# Side-chain swaps in a minibinder against kynurenine formamidase

The binder covered a surface of kynurenine formamidase made mostly of helices and loops, where a patch of proline, methionine and isoleucine side chains lay among acidic residues and a few lysines. The starting design, a 75-residue minibinder, met this surface with an N-terminal loop and two helices.

Target sequence: MKIFDVSLTIREGMAVWPGENPVVLNRRTKIEEGAHANVSFLSLGAHTGTHVDAPFHFIADGSKVDEMPLEVLIGPAQVVEVPDVVKVINAEVLAGLKIADEPKRILFKTSNSHYWDLDTDEFQTGFVGIDLSASEELVKRGMILVGIDYLSASPYKISKPTHDELLGAQMIIIEGLDLRKVQAGFYTLYCLPLKLHGADGAPARVILIQE

Starting binder: MFNLSDNETSASWLRGFLRFYRRLRAEAASGSAGAERARAQIARHRPVARRDPSLRRLAPRLSPETRALLDDLLR

Folding the sequences together gives this model.
């Protein structure tokens, strides 16, 4: 049994979507300063780091993150490597990838994972996203969950068509995956978002288990 | 989009999709600029729903109104 933690570390200064409040992670009481316990305050957006999007993120009466079935969040998944030359995942790109008919949970490892090696916390606008044509194909293939290795599943400038298509289909989206140490193949996914009441998304600890 | 267990959490998840499907039907029937796109979206969902046995297993948990939406989807 091999366990891969595909979650980003949440910390102050990490990249967040432009305009989002920065992460606050502040130890309010410290044992080294005489307190009886270390106690931290945490403030962050629901779409920070490795996180899921619920349908409510883009769909006005959409399902919320605390309504997600564990049976969709946990189960067989495929990791598909996208060649580094690809800058947008469209329908033509999908047709050229080695995508198995099963399982119906798919995670895309793209050149985005290289961003996690950079010595910078700046938000990257050139990340690989999934466009509308690819989103339509993923829905047509009956995918129930899609993940990608940057902070949005859609290309930077064109977020609404992709999110509407995927979330309207009641597909779970995982964004901000760290797939640097994961090869293409088959795994069991465990995606465990915080159970935030009525929220449009939540940070999640995500792991892949092989064999 | 489906592969759901036979329980109330899964029924609630299916109801979320069926709310979306209801809006697609309304838009597809309208004269709006989005009607053709809504019809295309319905056409993508219908085959996936028809081949997923979990939806019929959940039908008894749905209200008559919501069940009618599911029956229309599976038609």
């Amino acid at each position: 049994m091999k366990i891969f933690d595909v979650s980003l570390t949440i910390r102050e200064g990490m990249a967040v979507w432009p305009g989002e409040n920065p992460v606050v992670l502040n130890r309010r009481t410290k044992i080294e300063e005489g307190a009886h316990a270390n106690v931290s305050f945490l403030s962050l957006g629901a779409h920070t780091g490795t996180h899921v999007d619920a349908p409510f993120h883009f769909i006005a009466d959409g399902s919320k993150v605390d309504e997600m079935p564990l049976e969709v969040l946990i189960g067989p998944a495929q990791v598909v490597e996208v060649p580094d030359v690809v800058k947008v995942i469209n329908a033509e790109v999908l047709a050229g990838l080695k995508i198995a008919d099963e399982p119906k949970r798919i995670l895309f490892k793209t050149s985005n994972s290289h961003y996690w090696d950079l010595d910078t916390d700046e938000f990257q606008t050139g990340f690989v996203g999934i466009d509308l044509s690819a989103s339509e194909e993923l829905v047509k293939r009956g995918m129930i969950l899609v993940g990608i290795d940057y902070l949005s599943a859609s290309p930077y400038k064109i977020s609404k068509p992709t999110h509407d298509e995927l979330l309207g289909a009641q597909m779970i989206i995982i964004e901000g995956l760290d797939l640097r140490k994961v090869q293409a193949g088959f795994y069991t996914l465990y995606c465990l978002p915080l159970k935030l009441h009525g929220a449009d998304g939540a940070p999640a600890r995500v792991i892949l288990i092989q064999e | 989009m489906f592969n759901l267990s036979d329980n109330e959490t899964s029924a609630s998840w299916l109801r979320g999709f069926l709310r979306f499907y209801r809006r697609l039907r309304a838009e597809a029937a309208s004269g709006s600029a989005g009607a053709e796109r809504a019809r295309a979206q319905i056409a993508r969902h219908r085959p996936v729903a028809r081949r997923d046995p979990s939806l019929r297993r959940l039908a008894p948990r749905l209200s008559p109104e919501t069940r009618a939406l599911l029956d229309d989807l599976l038609r």

All structures and effects on binding described here came from computational predictions of the interface, and none was measured. Each mutant was compared with the parent sequence, meaning the best design up to that point.

## 1. W13L

Swapping Trp13 in the binder's first helix for leucine made predicted affinity fall sharply. The tryptophan had rested against target Pro55, Ser63, Glu67, Met68, Pro69, Gln170 and Ile172, with a backbone hydrogen bond to Gln170. The mutant could not be placed reliably on the target. Leucine is also hydrophobic, but was probably too small to span this patch.

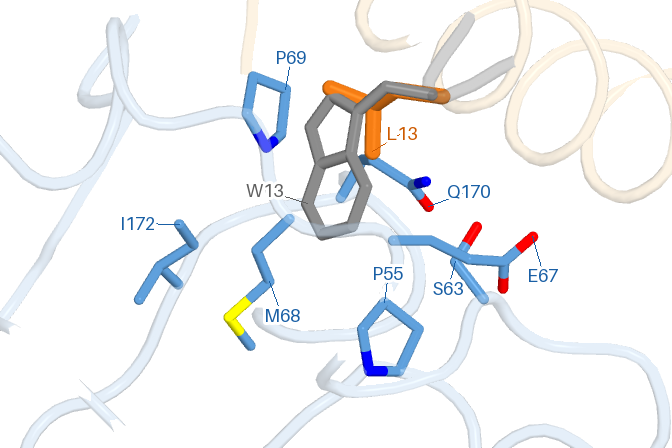
W13L laid onto the parent's pose, with the old side chain in gray, the new one in orange and target residues, including Met68, Pro69 and Gln170, in blue. The close-ups each come from a single predicted structure, whose polar contacts are dashed; some don't hold up in repeat predictions, and the text doesn't count them.

## 2. R23V

Predicted affinity fell steeply with R23V, further along the first helix. Binder Arg23 had formed a salt bridge with target Asp61, and with valine no convincing binding mode emerged. A short, nonpolar side chain cannot pair with this acidic loop, and valine's branching may also have strained the helix.

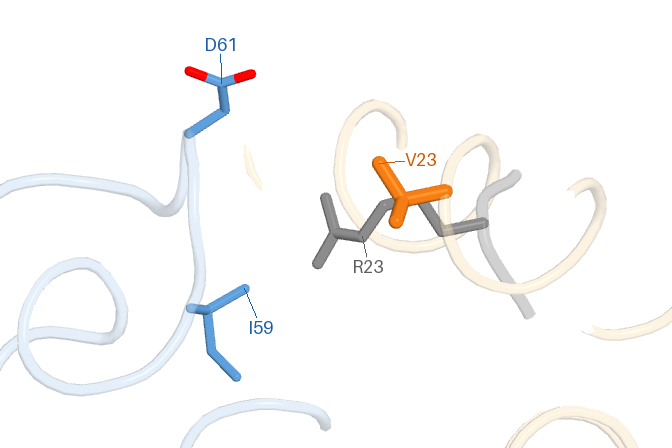
R23V beside target Ile59 and Asp61.

## 3. N3R

With N3R, in the binder's N-terminal loop, predicted affinity rose. Asn3 had lacked a consistent partner, whereas arginine formed a salt bridge with target Glu102 and lay against Ile144, despite the nearby positive charge of Lys104. Binder Ser12 also gained a hydrogen bond to target Glu67. The longer side chain apparently reached unused surface, and this mutant became the parent sequence.

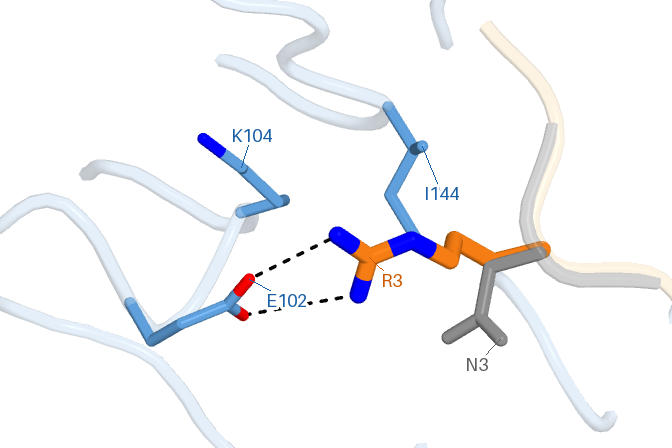
N3R with target Glu102, Lys104 and Ile144.

## 4. F2V

The neighbouring swap, F2V, brought a fall in predicted affinity. Phe2 had only grazed target Val72 and Ile144. Valine settled against Ile144, but binder Met1 lost its backbone hydrogen bond with target Met143, and binder Phe20 lost contact with target Ile59. Those losses may have outweighed the closer local fit.

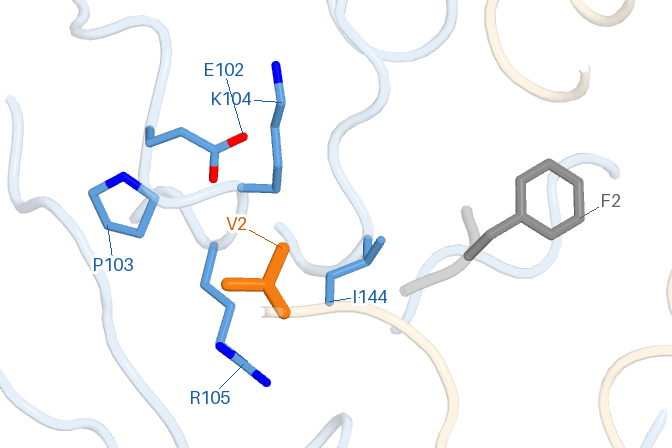
F2V near target Glu102, Lys104 and Ile144, with the old binder laid onto the new pose.

## 5. T9F

Predicted affinity fell when phenylalanine replaced Thr9 in the first helix. Threonine had sat against target Pro69, while the ring merely brushed Pro69 and Glu67. Binder Ser12 lost its hydrogen bond to Glu67, and new contacts from binder Asn7 to target Glu71 and binder Val48 to target Lys140 did not compensate. The site seemed better suited to a compact residue.

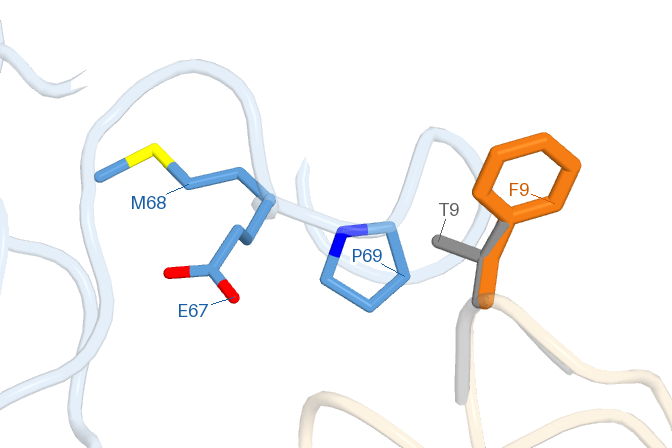
T9F next to target Glu67, Met68 and Pro69.

## 6. S5A

S5A removed a hydroxyl from the N-terminal loop, and predicted affinity rose. Alanine lay against target Glu71 just as serine had. Elsewhere, hydrogen bonds appeared from binder Asn7 to Glu71 and from binder Arg51 to the backbone of target Lys140, so the benefit may have come from how the binder settled. S5A joined N3R in the parent sequence.

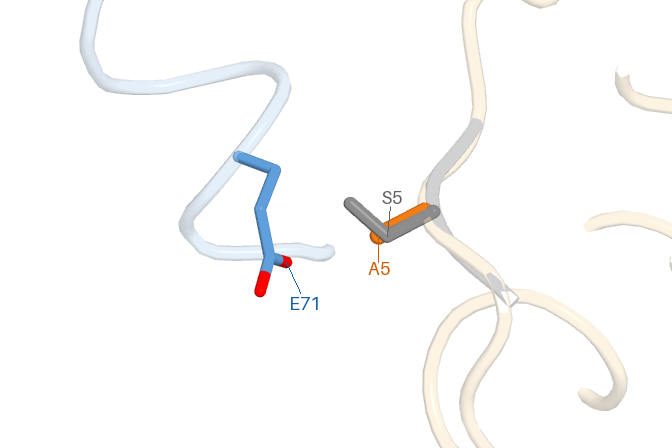
S5A alongside target Glu71.

## 7. W13Y

Tyrosine in place of binder Trp13 caused predicted affinity to fall. It retained contact with target Ser63, Met68, Pro69 and Gln170 and added a hydrogen bond to the Gln170 backbone, but no longer reached Pro55, Glu67 or Ile172. Binder Arg51 also lost its hydrogen bond. The smaller aromatic ring appeared sufficient to hold the pose, though it covered less of the patch.

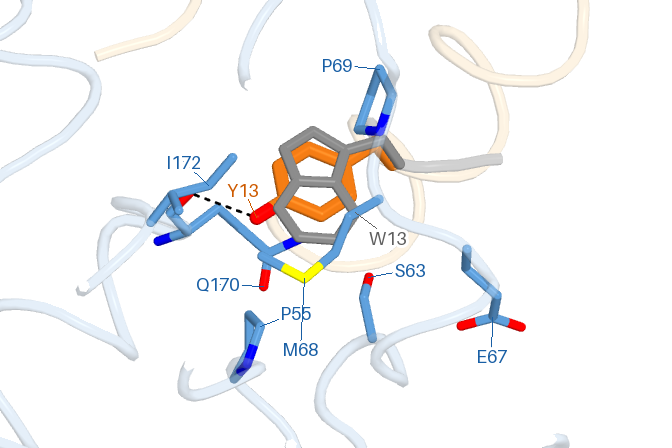
W13Y among target residues including Pro55, Met68, Gln170 and Ile172.

## 8. W13V

A large fall in predicted affinity followed W13V. Where tryptophan had stretched from target Pro55 to Ile172, valine yielded no dependable complex. It probably left much of that surface uncovered, as leucine seemed to have done.

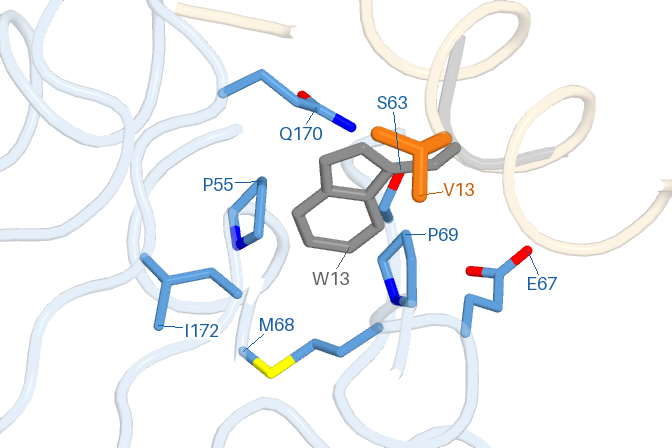
W13V superimposed on the parent's pose, near target Pro55, Pro69 and Ile172.

## 9. W13K

Lysine at binder position 13 sent predicted affinity far below that of the parent sequence. The mutant's placement was too uncertain to assign contacts. Lysine has length but no flat face, and its charge was probably a poor match for target Met68, Pro69 and Ile172.

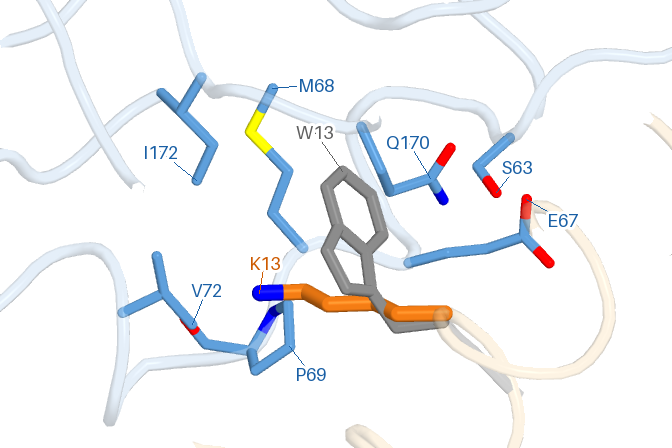
W13K laid onto the parent's pose, with target Glu67, Met68, Val72 and Ile172.

## 10. W13I

For W13I, predicted affinity fell heavily. No trustworthy pose remained to compare with the tryptophan's contacts. Together with leucine and valine, isoleucine suggested that hydrophobicity alone was insufficient here, and that the patch called for a broad aromatic surface.

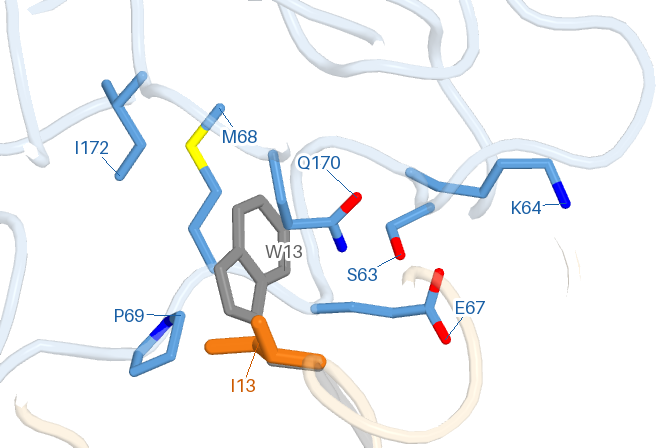
W13I overlaid on the parent's pose, beside target Ser63, Met68, Pro69 and Gln170.

## 11. R37E

R37E reversed a charge in the binder's second helix, and predicted affinity fell sharply. Arg37 had only skimmed target Leu132, whereas glutamate met target Lys140 in a shifted pose. The binder gained contacts around target Glu67 and Pro69, but its Met1 lost hold of target Met143 and Ala169, and its Arg3 lost the salt bridge to Glu102. A residue with little direct contact may still help orient a binder, perhaps through its charge near an acidic surface.

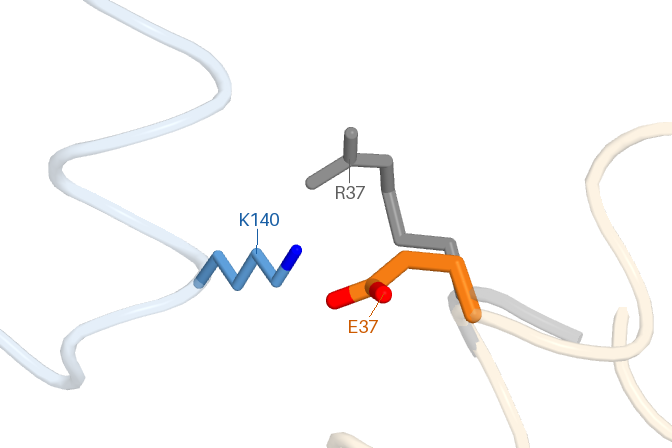
R37E and target Lys140, with the old binder laid onto the new pose.

## 12. F17N

Changing Phe17 in the first helix to asparagine made predicted affinity fall. The ring had lain across target Ala169 and Gln170. Asparagine still touched Gln170 and formed a hydrogen bond to the backbone of Gly168. Polar groups must shed water to make such bonds, so this one probably could not repay the loss of the ring.

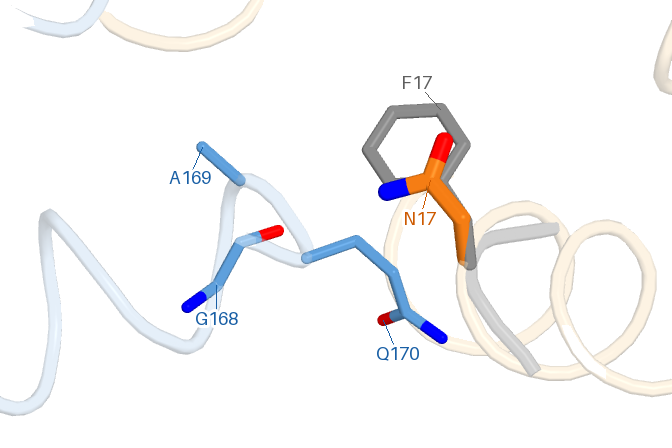
F17N facing target Gly168, Ala169 and Gln170.

## 13. F17Y

Predicted affinity rose with F17Y at the same position. Tyrosine stayed against target Gln170, gave up the Ala169 contact and made no new hydrogen bond to the target, so the contacts did not explain the gain. Unlike asparagine, it preserved the aromatic ring, and its hydroxyl may have suited the polar surroundings. The swap was carried forward with N3R and S5A.

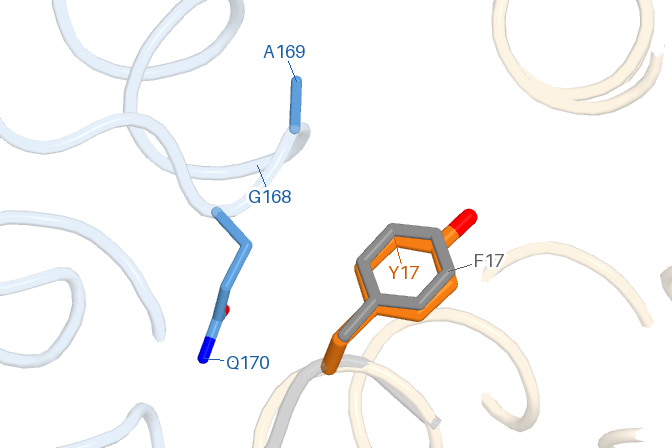
F17Y beside target Gly168, Ala169 and Gln170.

## 14. G16E

When glutamate replaced Gly16 in the first helix, predicted affinity fell a long way. Glycine had made only glancing contact with target Ser63 and Gln170. Glutamate pressed against Ser63, and binder Ser12 lost its hydrogen bond to target Glu67. Added bulk, or negative charge near target Asp61, may have kept the helix from sitting close.

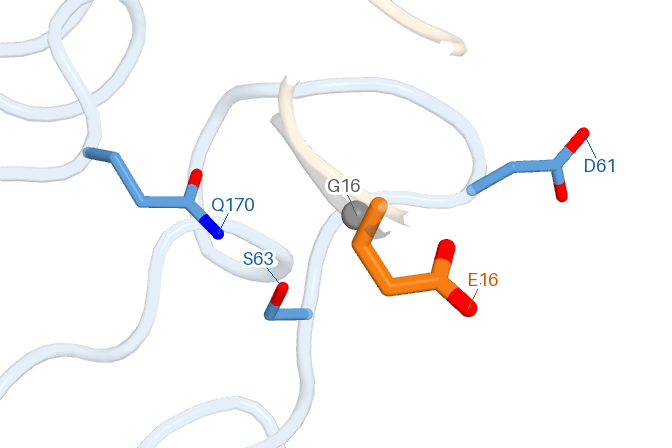
G16E with target Asp61, Ser63 and Gln170.

## 15. R3M

R3M left predicted affinity essentially unchanged. Methionine lay against target Lys104 and Ile144 as arginine had, losing both the salt bridge to Glu102 and the like-charge encounter with Lys104. Binder Arg23 also lost a hydrogen bond to the backbone of target Ala60. Packing by a long side chain may thus have mattered more than charge at position 3, or the electrostatic changes may have cancelled. The parent sequence kept arginine.

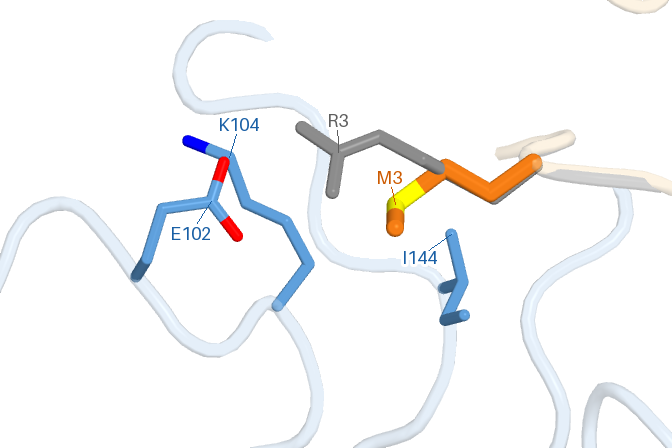
R3M near target Glu102, Lys104 and Ile144.

## 16. R44K

With R44K, in the second helix, predicted affinity fell. Lysine preserved the salt bridges to target Glu136 and Glu165 but lacked arginine's packing against Glu136 and Lys140. Binder Val48 also parted from target Gly142, and binder Arg19 came near the like charge of target Lys64. Arginine's broad, flat tip probably contributed shape as well as charge.

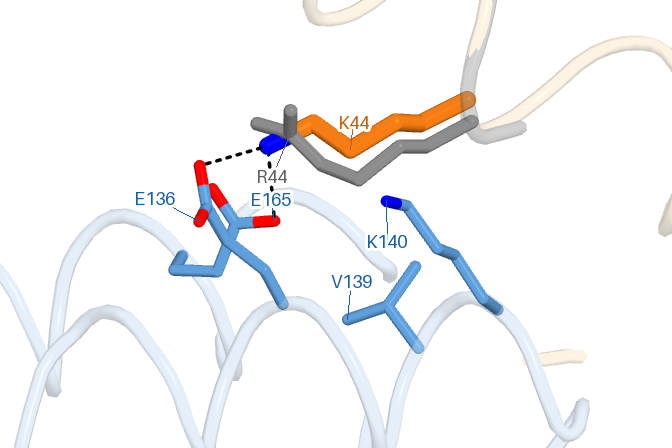
R44K among target Glu136, Val139, Lys140 and Glu165.

## The resulting design

The best design was N3R+S5A+F17Y. Its interface was modelled with confidence, and its predicted affinity was far above that of the starting binder.

Final binder: MFRLADNETSASWLRGYLRFYRRLRAEAASGSAGAERARAQIARHRPVARRDPSLRRLAPRLSPETRALLDDLLR

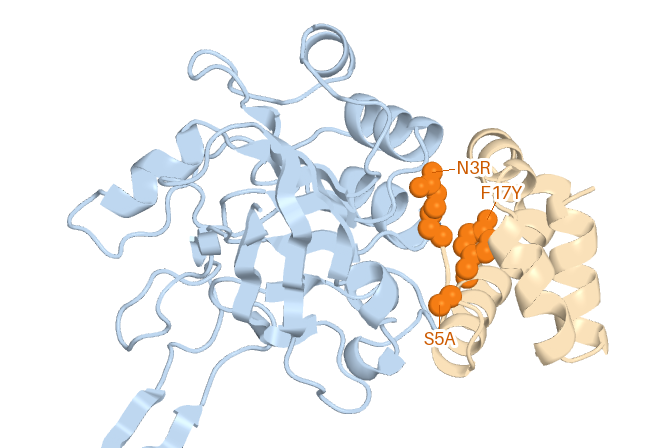
The whole final complex, with the target in pale blue, the binder in pale orange and the side chains of N3R+S5A+F17Y as orange spheres.

## What this target wants from a binder

Above all, the predictions favored tryptophan at binder position 13, spread over the target patch around Met68, Pro69 and Ile172. Along the same helix they preferred compact threonine at 9, glycine at 16, an aromatic ring at 17, with tyrosine ahead of phenylalanine, and arginine at 23 facing the target's Asp61 loop.

In the binder's N-terminal loop, they favored phenylalanine over valine at 2, alanine at 5, and a side chain at 3 long enough to reach target Ile144, whether arginine or methionine. In the second helix, arginine was preferred at 37 and at 44, where it paired with target Glu136 and Glu165.

The predictions argued against smaller or charged residues at 13, a bulky ring at 9, asparagine at 17, valine at 23 and glutamate at 16 or 37. Even swaps that kept the chemical class, tryptophan to tyrosine and arginine to lysine, cost predicted affinity where they gave up packing against the target.